# Nanobody substitutions against a Deinococcus metal-dependent hydrolase

The nanobody covered a patch of a Deinococcus metal-dependent hydrolase made up of one face of a helix, the loop after it and a short stretch of strand. All structures and effects described here came from computation, and none from experiment.

Target sequence (possibly a single domain of the enzyme): MTRGELLVTVKRQERAETVVTRWMRQRAAAVLTERMQVCLERVAPFSIQHDGAFQLRRMTTRWGSCTRGGRLIFNPLLVQAPKDCIDYVLIHELCHTRDFGHSSSYYALLGRILPGWKQLRSRLNRVVEMTHHVSPG

Starting nanobody (VHH): QVQLVESGGGLVQPGGSLRLSCVASGFTISDYSMNWFRQAPGKEREFVAGVFINGGSTYYADSVKGRFTVSRDDAKNTVYLQMNSLKPEDTGVYYCKRTRPGSPDELWGQGTQVTVSS

Modelled complex:
């Protein structure tokens, strides 16, 4: 079944692009909510307490970010990565709610929660080469 | 018009129980993740418990796990926090918060005081 007919007319193409963009953002919100529940359980023993709230923002150089107030922001394109890479990005940002920088103590915490994080970062970087150059933050 | 109103707080002895309610008006809670936070005097607001938008996974701060239960009743547009085995360190103002996944939109209630006094 092709979608060409919905994308052919300028009026229909414009509405179809809006519907697809909304569907993609709704799907991204659903996937990231599911993975956030898993990640919150995983980080809880390390005194990372967060309500799992996040925003979606298309970003050119980042998969995710964390503000000093602990607000989490994720690139909706992140959901195209494998689940373990998604979890890496979520946990990476959750760790920032305790340690805002990338100090040795930050990486020690990340390594305790997710011992294989370097391999996951490398795998995620290869996904960026396939879709566009984006860093996790 | 759009608001969250907490109730059910009060004074209780250590080991006692309280049930907090958060009633939403101007919107339906089924479209949102609903969370409880608390703030002790002189401290920052901290997460306590939440229920996710998608009908129900619950999540708890370690300090309350096993003692507190969060739930939602969509028909009454209300979120509850059942607090058992209360301790003096549970003292504070309890706030209800709504969020929507992927959105910066959030709304807080005005809070209800819980005091666990020995």
């Amino acid at each position: 079944m092709t979608r060409g007919e919905l994308l052919v007319t300028v009026k229909r193409q414009e509405r179809a692009e809006t519907v697809v963009t909304r569907w993609m953002r709704q799907r991204a919100a659903a996937v990231l909510t599911e993975r956030m529940q898993v990640c919150l359980e995983r980080v809880a023993p390390f005194s990372i307490q967060h309500d799992g709230a996040f925003q979606l923002r298309r970003m050119t150089t980042r998969w995710g970010s964390c503000t000093r107030g602990g607000r989490l922001i994720f690139n909706p394109l992140l959901v195209q990565a494998p689940k373990d890479c998604i979890d890496y990005v979520l946990i990476h940002e959750l760790c920032h709610t305790r340690d805002f920088g990338h100090s040795s103590s930050y990486y020690a915490l990340l390594g305790r929660i997710l011992p294989g994080w370097k391999q996951l970062r490398s795998r995620l970087n290869r996904v960026v080469e396939m879709t566009h150059h984006v860093s996790p933050g | 018009q759009v608001q969250l109103v907490e109730s059910g707080g009060g004074l209780v002895q250590p080991g006692g129980s309280l049930r907090l309610s958060c009633v939403a008006s101007g919107f339906t809670i089924s479209d949102y993740s609903m969370n409880w936070f608390r703030q002790a005097p002189g401290k920052e607001r901290e997460f306590v418990a939440g229920v996710f938008i998608n009908g129900g996974s619950t999540y708890y701060a370690d300090s309350v796990k096993g003692r507190f239960t969060v739930s939602r009743d969509d028909a009454k547009n209300t979120v509850y926090l059942q607090m058992n085995s209360l301790k003096p360190e549970d003292t504070g103002v309890y706030y209800c918060k709504r969020t929507r996944p992927g959105s910066p939109d959030e709304l807080w209630g005005q809070g209800t005081q819980v005091t666990v006094s020995s």

Residues were numbered sequentially along each chain, not by an antibody scheme. Every substitution was in the nanobody. Each design was made from and compared with the template, the best design up to that point, and its substitutions were carried forward only if it did better.

## p.Gly102Leu

Gly102, in CDR3, made backbone-to-backbone hydrogen bonds with target Phe54 and Leu56. With leucine there, the modelled interface deteriorated sharply, and no reliable pose emerged. Glycine has no side chain and can adopt backbone angles that are costly for other residues, and this close pairing may have needed either property.

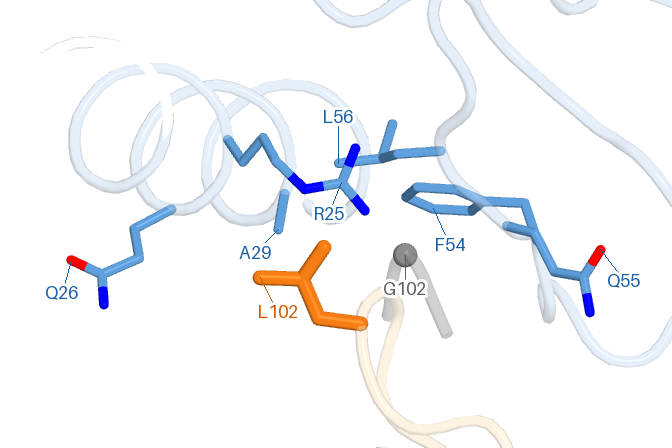
Close-up of p.Gly102Leu near target Arg25, Ala29, Phe54 and Leu56, with the old residue in gray, the new one in orange and target residues in blue. Throughout, dashed lines are the polar contacts of just the one model drawn; the text counts only contacts that most of the models share.

## p.Ser57Gly/p.Gly102Asp

Ser57, in CDR2, hydrogen-bonded to target Gln37 on the helix, while Gly102 paired with the target backbone. This design was far less likely to bind, by the model, which could not place it with confidence. It removed a hydroxyl at one site and added a charged side chain at the other, and the two effects could not be separated.

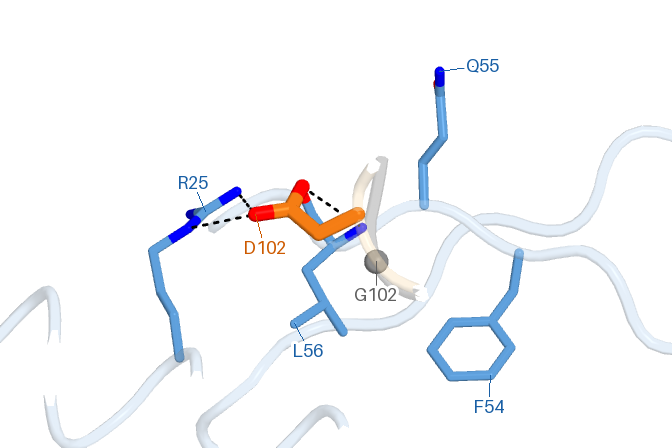
The p.Gly102Asp substitution beside target Arg25, Phe54, Gln55 and Leu56.

## p.Pro101Phe/p.Pro104Gly

These CDR3 prolines rested against target Phe54 and Gln55, respectively. Replacing both caused a large deterioration of the modelled interface and left the binding geometry unresolved. Proline restricts the backbone, so the loop may have lost its shape, though neither substitution could be blamed individually.

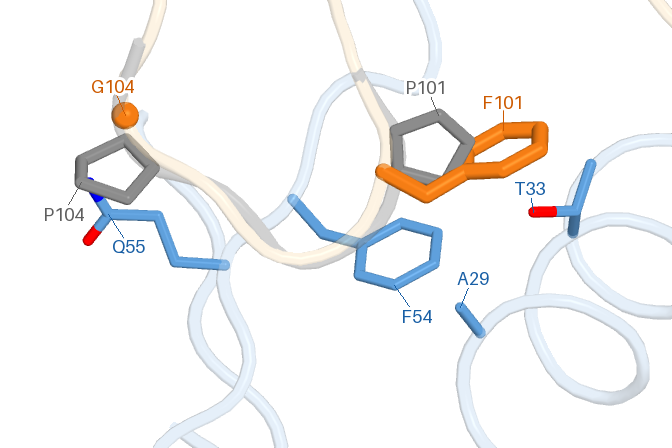
Both sites of p.Pro101Phe/p.Pro104Gly, with target Ala29, Thr33, Phe54 and Gln55.

## p.Gly102Trp

Tryptophan, the largest residue, replaced the glycine bonded to target Phe54 and Leu56. By the model, binding became much less likely. No dependable complex was predicted, probably because an indole ring could not be accommodated where the two backbones met.

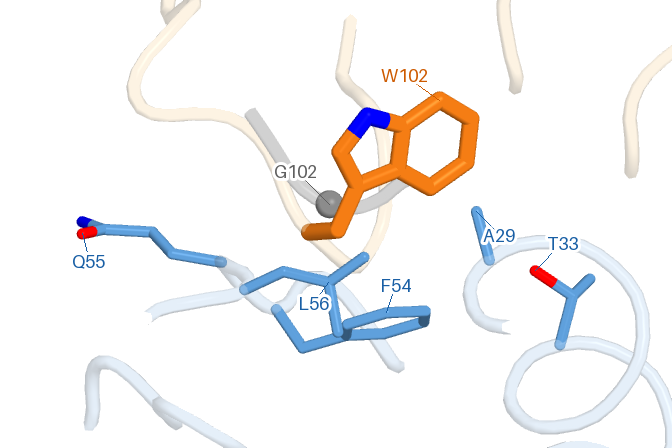
The p.Gly102Trp variant overlaid on the template's pose, near target Ala29, Thr33, Phe54 and Leu56.

## p.Ser103His

Ser103, in CDR3, shared a backbone hydrogen bond with target Phe54. The modelled interface deteriorated greatly with histidine, and the nanobody's position became uncertain. A main-chain bond need not depend on the side chain, so the effect may have been indirect, through the conformation of the loop.

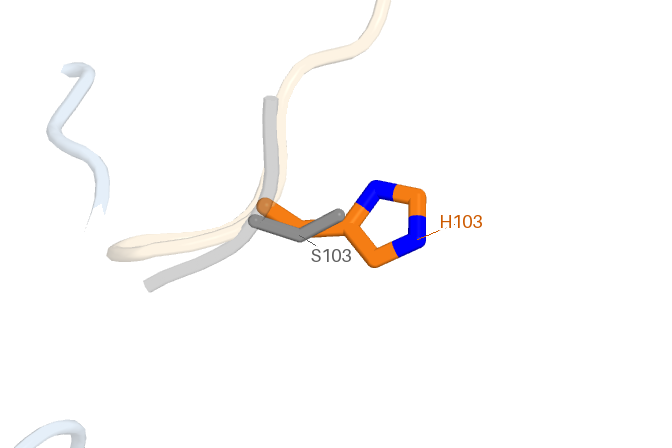
The p.Ser103His variant overlaid on the template's pose, with no target residue near enough to be drawn.

## p.Pro101Tyr

Pro101, which lay against target Phe54, was changed on its own. The resulting design was much less likely to bind, by the model, and had no convincing pose. Although tyrosine can stack with phenylalanine, proline's compact ring and fixed backbone probably mattered more next to Gly102.

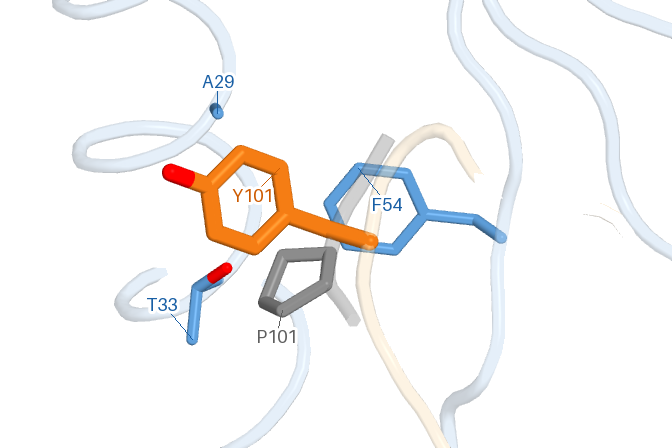
The p.Pro101Tyr site with target Ala29, Thr33 and Phe54.

## p.Asn54His

The nanobody's Asn54, in CDR2, had no consistent contact with the target. Histidine brought a steep deterioration in the modelled interface, with no trustworthy placement of the nanobody. The contacts did not explain this result.

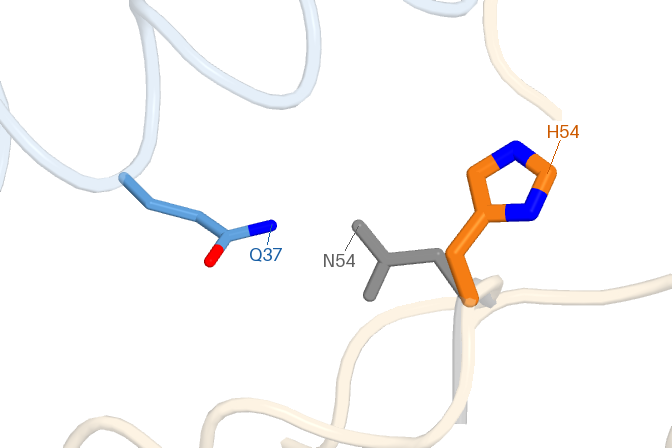
The p.Asn54His variant overlaid on the template's pose, near target Gln37.

## p.Ser33Thr

Ser33, in CDR1, made no persistent contact with the target, and threonine added a single methyl group to it. The modelled interface improved, and this design became the template. The new threonine had no persistent contact either, but the nanobody's Ser57 gained a backbone hydrogen bond to target Gln37. The branched side chain may have helped indirectly by settling the neighbouring loops.

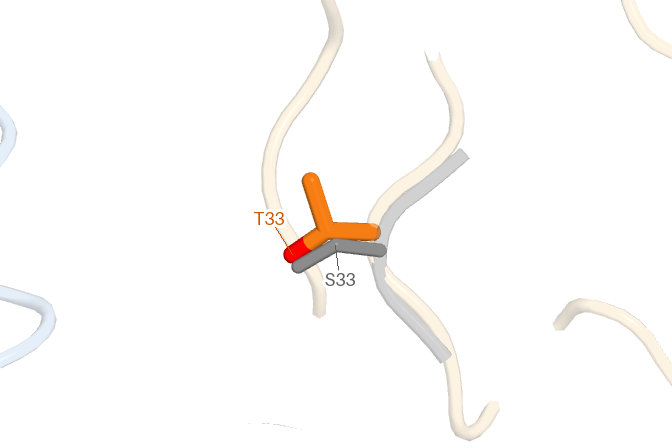
The p.Ser33Thr site, with no target residue close enough to be drawn.

## p.Gly102Gln

In the template carrying p.Ser33Thr, Gly102 still bonded to the backbone of target Phe54 and Leu56. Glutamine made the nanobody far less likely to bind, by the model, and its orientation could not be established. A flexible polar residue thus fared like the hydrophobic ones, pointing to space or backbone geometry as the constraint.

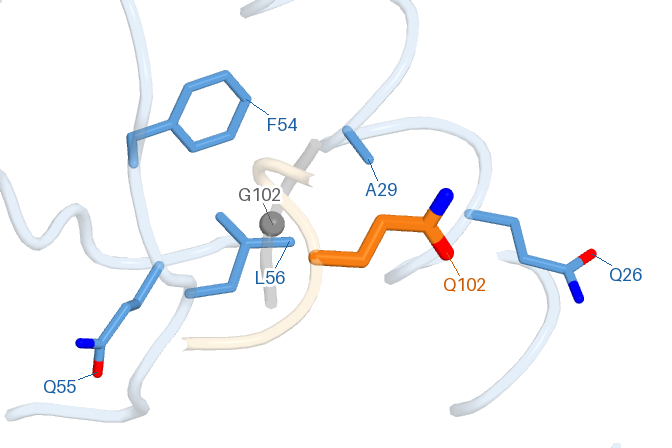
The p.Gly102Gln variant overlaid on the template's pose, near target Gln26, Ala29, Phe54 and Leu56.

## p.Pro101His

Histidine replaced the proline in contact with target Phe54. A marked deterioration of the modelled interface followed, and no credible pose remained. Histidine is smaller than tyrosine, but it likewise lacks the backbone restraint that presumably shaped CDR3.

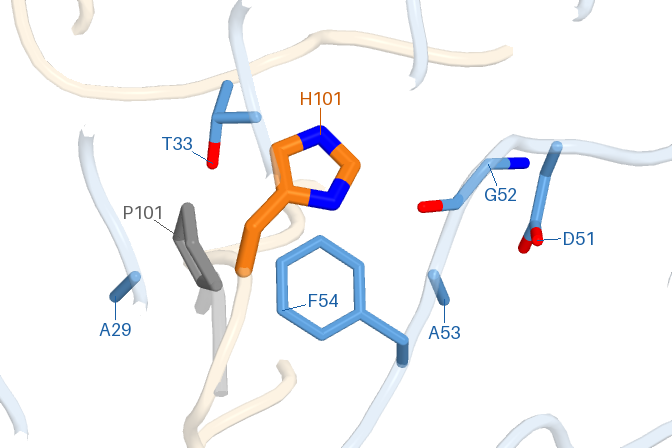
The p.Pro101His site among target Ala29, Thr33, Asp51 and Phe54.

## p.Phe52Met/p.Pro101Arg

The nanobody's Phe52, in CDR2, lay across target Thr33, Gln37 and Leu40, and Pro101 touched target Phe54. The model rated this design much less likely to bind and gave it no secure position. Two rigid rings had given way to flexible chains. Since Pro101 was already sensitive on its own, little could be concluded about the methionine.

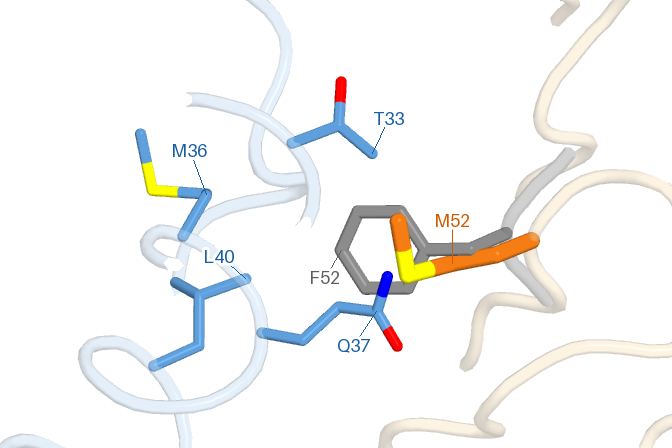
The p.Phe52Met substitution overlaid on the template's pose, facing target Thr33, Met36, Gln37 and Leu40.

## p.Phe52Glu/p.Gly102Asp

Acidic residues replaced both the phenylalanine covering the target helix and the glycine paired with target Phe54 and Leu56. The modelled interface deteriorated severely, leaving no well-defined complex. Burying a carboxylate near target Leu40 would be costly, but the loss of Gly102 could have been enough by itself.

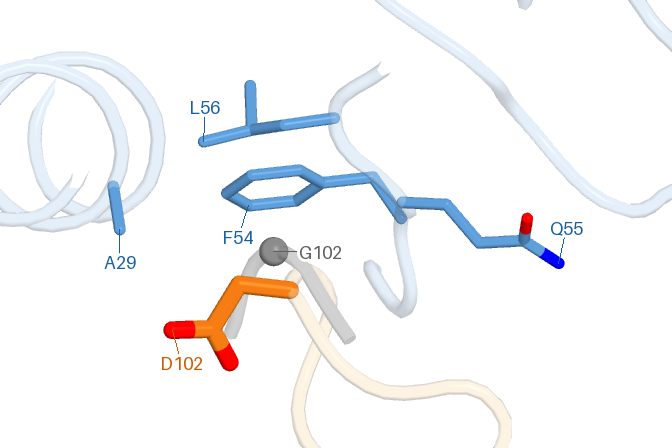
The p.Gly102Asp substitution overlaid on the template's pose, near target Ala29, Phe54, Gln55 and Leu56.

## p.Tyr59Asn

Tyr59, in CDR2, touched target Leu40 and Asp51 and hydrogen-bonded to the backbone of the latter. With asparagine, the design was more likely to bind, by the model, and it took over as the template. Asn59 gave up those contacts and bonded to the backbone of target His50 instead. A short amide may have suited the edge of this loop better than a bulky ring.

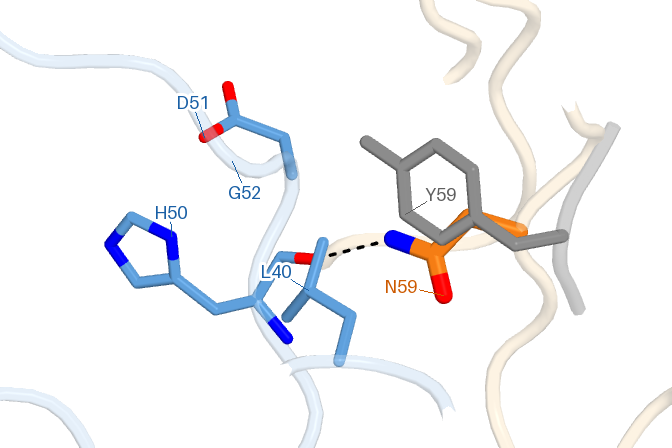
The p.Tyr59Asn site with target Leu40, His50, Asp51 and Gly52.

## p.Pro101His with Asn59 present

The template now held p.Ser33Thr/p.Tyr59Asn, and Pro101 still rested on target Phe54. Histidine again made the modelled interface deteriorate heavily, with the pose left in doubt. The gain in CDR2 apparently could not compensate for losing this proline.

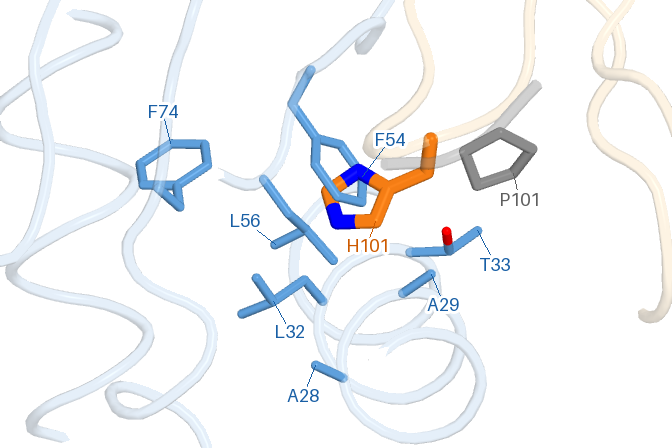
The p.Pro101His variant overlaid on the template's pose, near target Ala29, Leu32, Thr33, Phe54 and Phe74.

## p.Ser57Glu/p.Gly102Tyr

Ser57 held target Gln37 through both backbone and side-chain hydrogen bonds, and Gly102 bonded to target Phe54 and Leu56. Binding was far less likely, by the model, and no arrangement of the two proteins was convincing. Tyrosine probably disturbed the backbone pairing, as other replacements of Gly102 seemed to, so the effect of glutamate remained unknown.

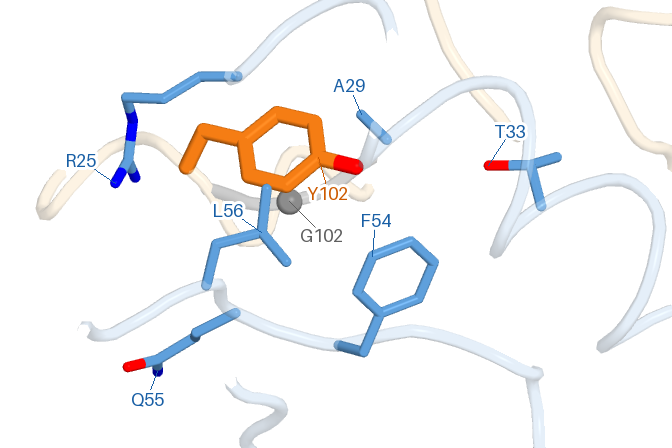
The p.Gly102Tyr substitution overlaid on the template's pose, near target Arg25, Ala29, Thr33, Phe54 and Leu56.

## p.Phe52Trp

The nanobody's Phe52 contacted target Thr33, Gln37, Leu40 and Gly52, spanning helix and loop. Enlarging it to tryptophan caused the modelled interface to deteriorate substantially, and the pose became unreliable. Aromatic character alone was not enough, which suggested that the site fitted the size and shape of a phenyl ring.

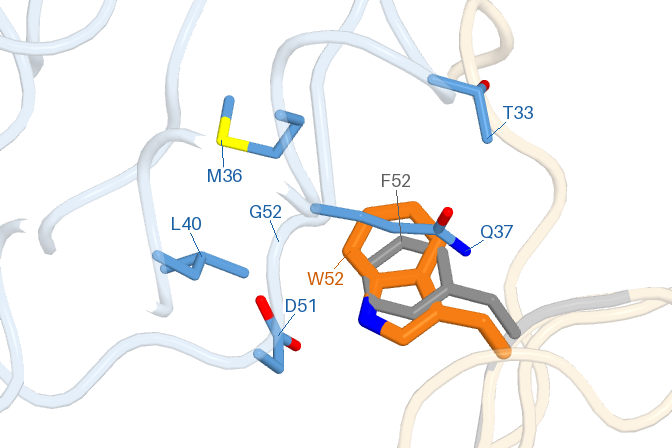
The p.Phe52Trp site among target Thr33, Met36, Gln37, Leu40 and Gly52.

## p.Ile53Val/p.Lys97Arg

Ile53, in CDR2, had no regular target contact, while Lys97, in CDR3, formed a salt bridge with target Asp51. Together the substitutions improved the modelled interface, and both entered the template. Arg97 kept the salt bridge, and Val53 just grazed target Thr33. Elsewhere, the nanobody's Phe52 gained contact with target Met36, and its Asn35 lost contact with target Asp51. Arginine may have engaged the carboxylate better, or valine may have let CDR2 sit closer, but neither was tested alone.

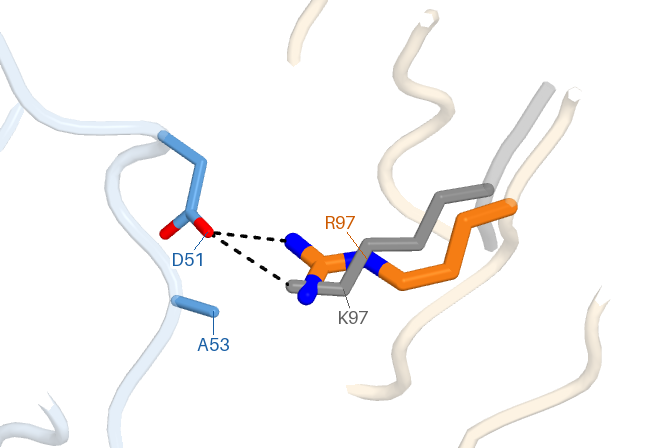
The p.Lys97Arg substitution beside target Asp51 and Ala53.

## p.Pro101Leu/p.Gly102Ala

Pro101 touched target Phe54, and Gly102 bonded to the backbone of target Phe54 and Leu56. With leucine and alanine in their place, the nanobody was much less likely to bind, by the model, and could not be positioned reliably. Even these nonpolar replacements probably altered the loop's shape, although their separate contributions were unknown.

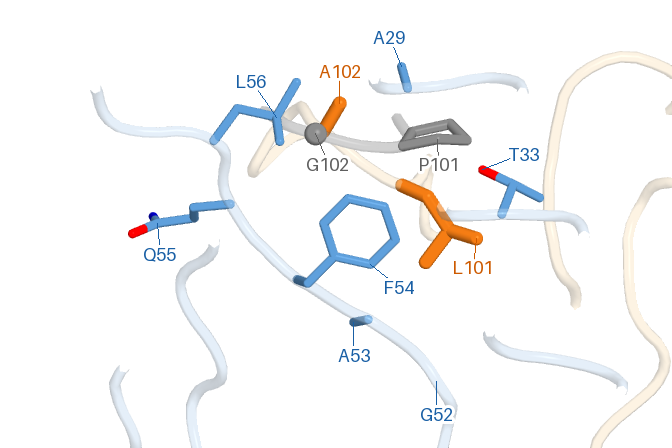
Both sites of p.Pro101Leu/p.Gly102Ala, with target Ala29, Thr33, Phe54 and Leu56.

## The best design and the target's preferences

The best design carried p.Ser33Thr/p.Ile53Val/p.Tyr59Asn/p.Lys97Arg. It was far more likely to bind than the starting nanobody, by the model, and its interface was predicted with confidence.

Best design: QVQLVESGGGLVQPGGSLRLSCVASGFTISDYTMNWFRQAPGKEREFVAGVFVNGGSTNYADSVKGRFTVSRDDAKNTVYLQMNSLKPEDTGVYYCRRTRPGSPDELWGQGTQVTVSS

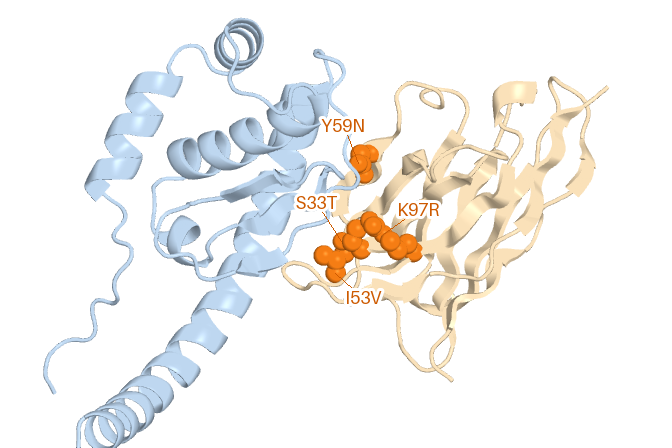
The whole complex, with the target in pale blue, the nanobody in pale orange and side chains that differ from the start as orange spheres.

Along target Ala53 to Leu56, the predictions favored an unaltered CDR3 tip. Pro101 lay on target Phe54, Gly102 paired with the target backbone, and Thr99 and Pro104 touched target Ala53 and Gln55, respectively.

On the target helix, they favored phenylalanine at nanobody position 52, covering target Thr33, Met36, Gln37 and Leu40. Ser57 supplied hydrogen bonds to target Gln37, though it was never varied alone.

At the target loop, they favored a positive partner for target Asp51, with Arg97 accepted alongside Val53, while framework Phe37 and Phe47 packed against the same aspartate. Asparagine was preferred to tyrosine at nanobody position 59, where it bonded to the backbone of target His50, and framework Asp62 bonded to target Gln49. Threonine was preferred to serine at nanobody position 33, despite having no lasting contact of its own.

The predictions argued against replacing the nanobody's Pro101 or Gly102, enlarging its Phe52 to tryptophan, or putting histidine at its positions 54 or 103. Overall, they favored keeping the CDR3 backbone pairing and the phenyl ring on the helix, with adjustments confined to the residues around them.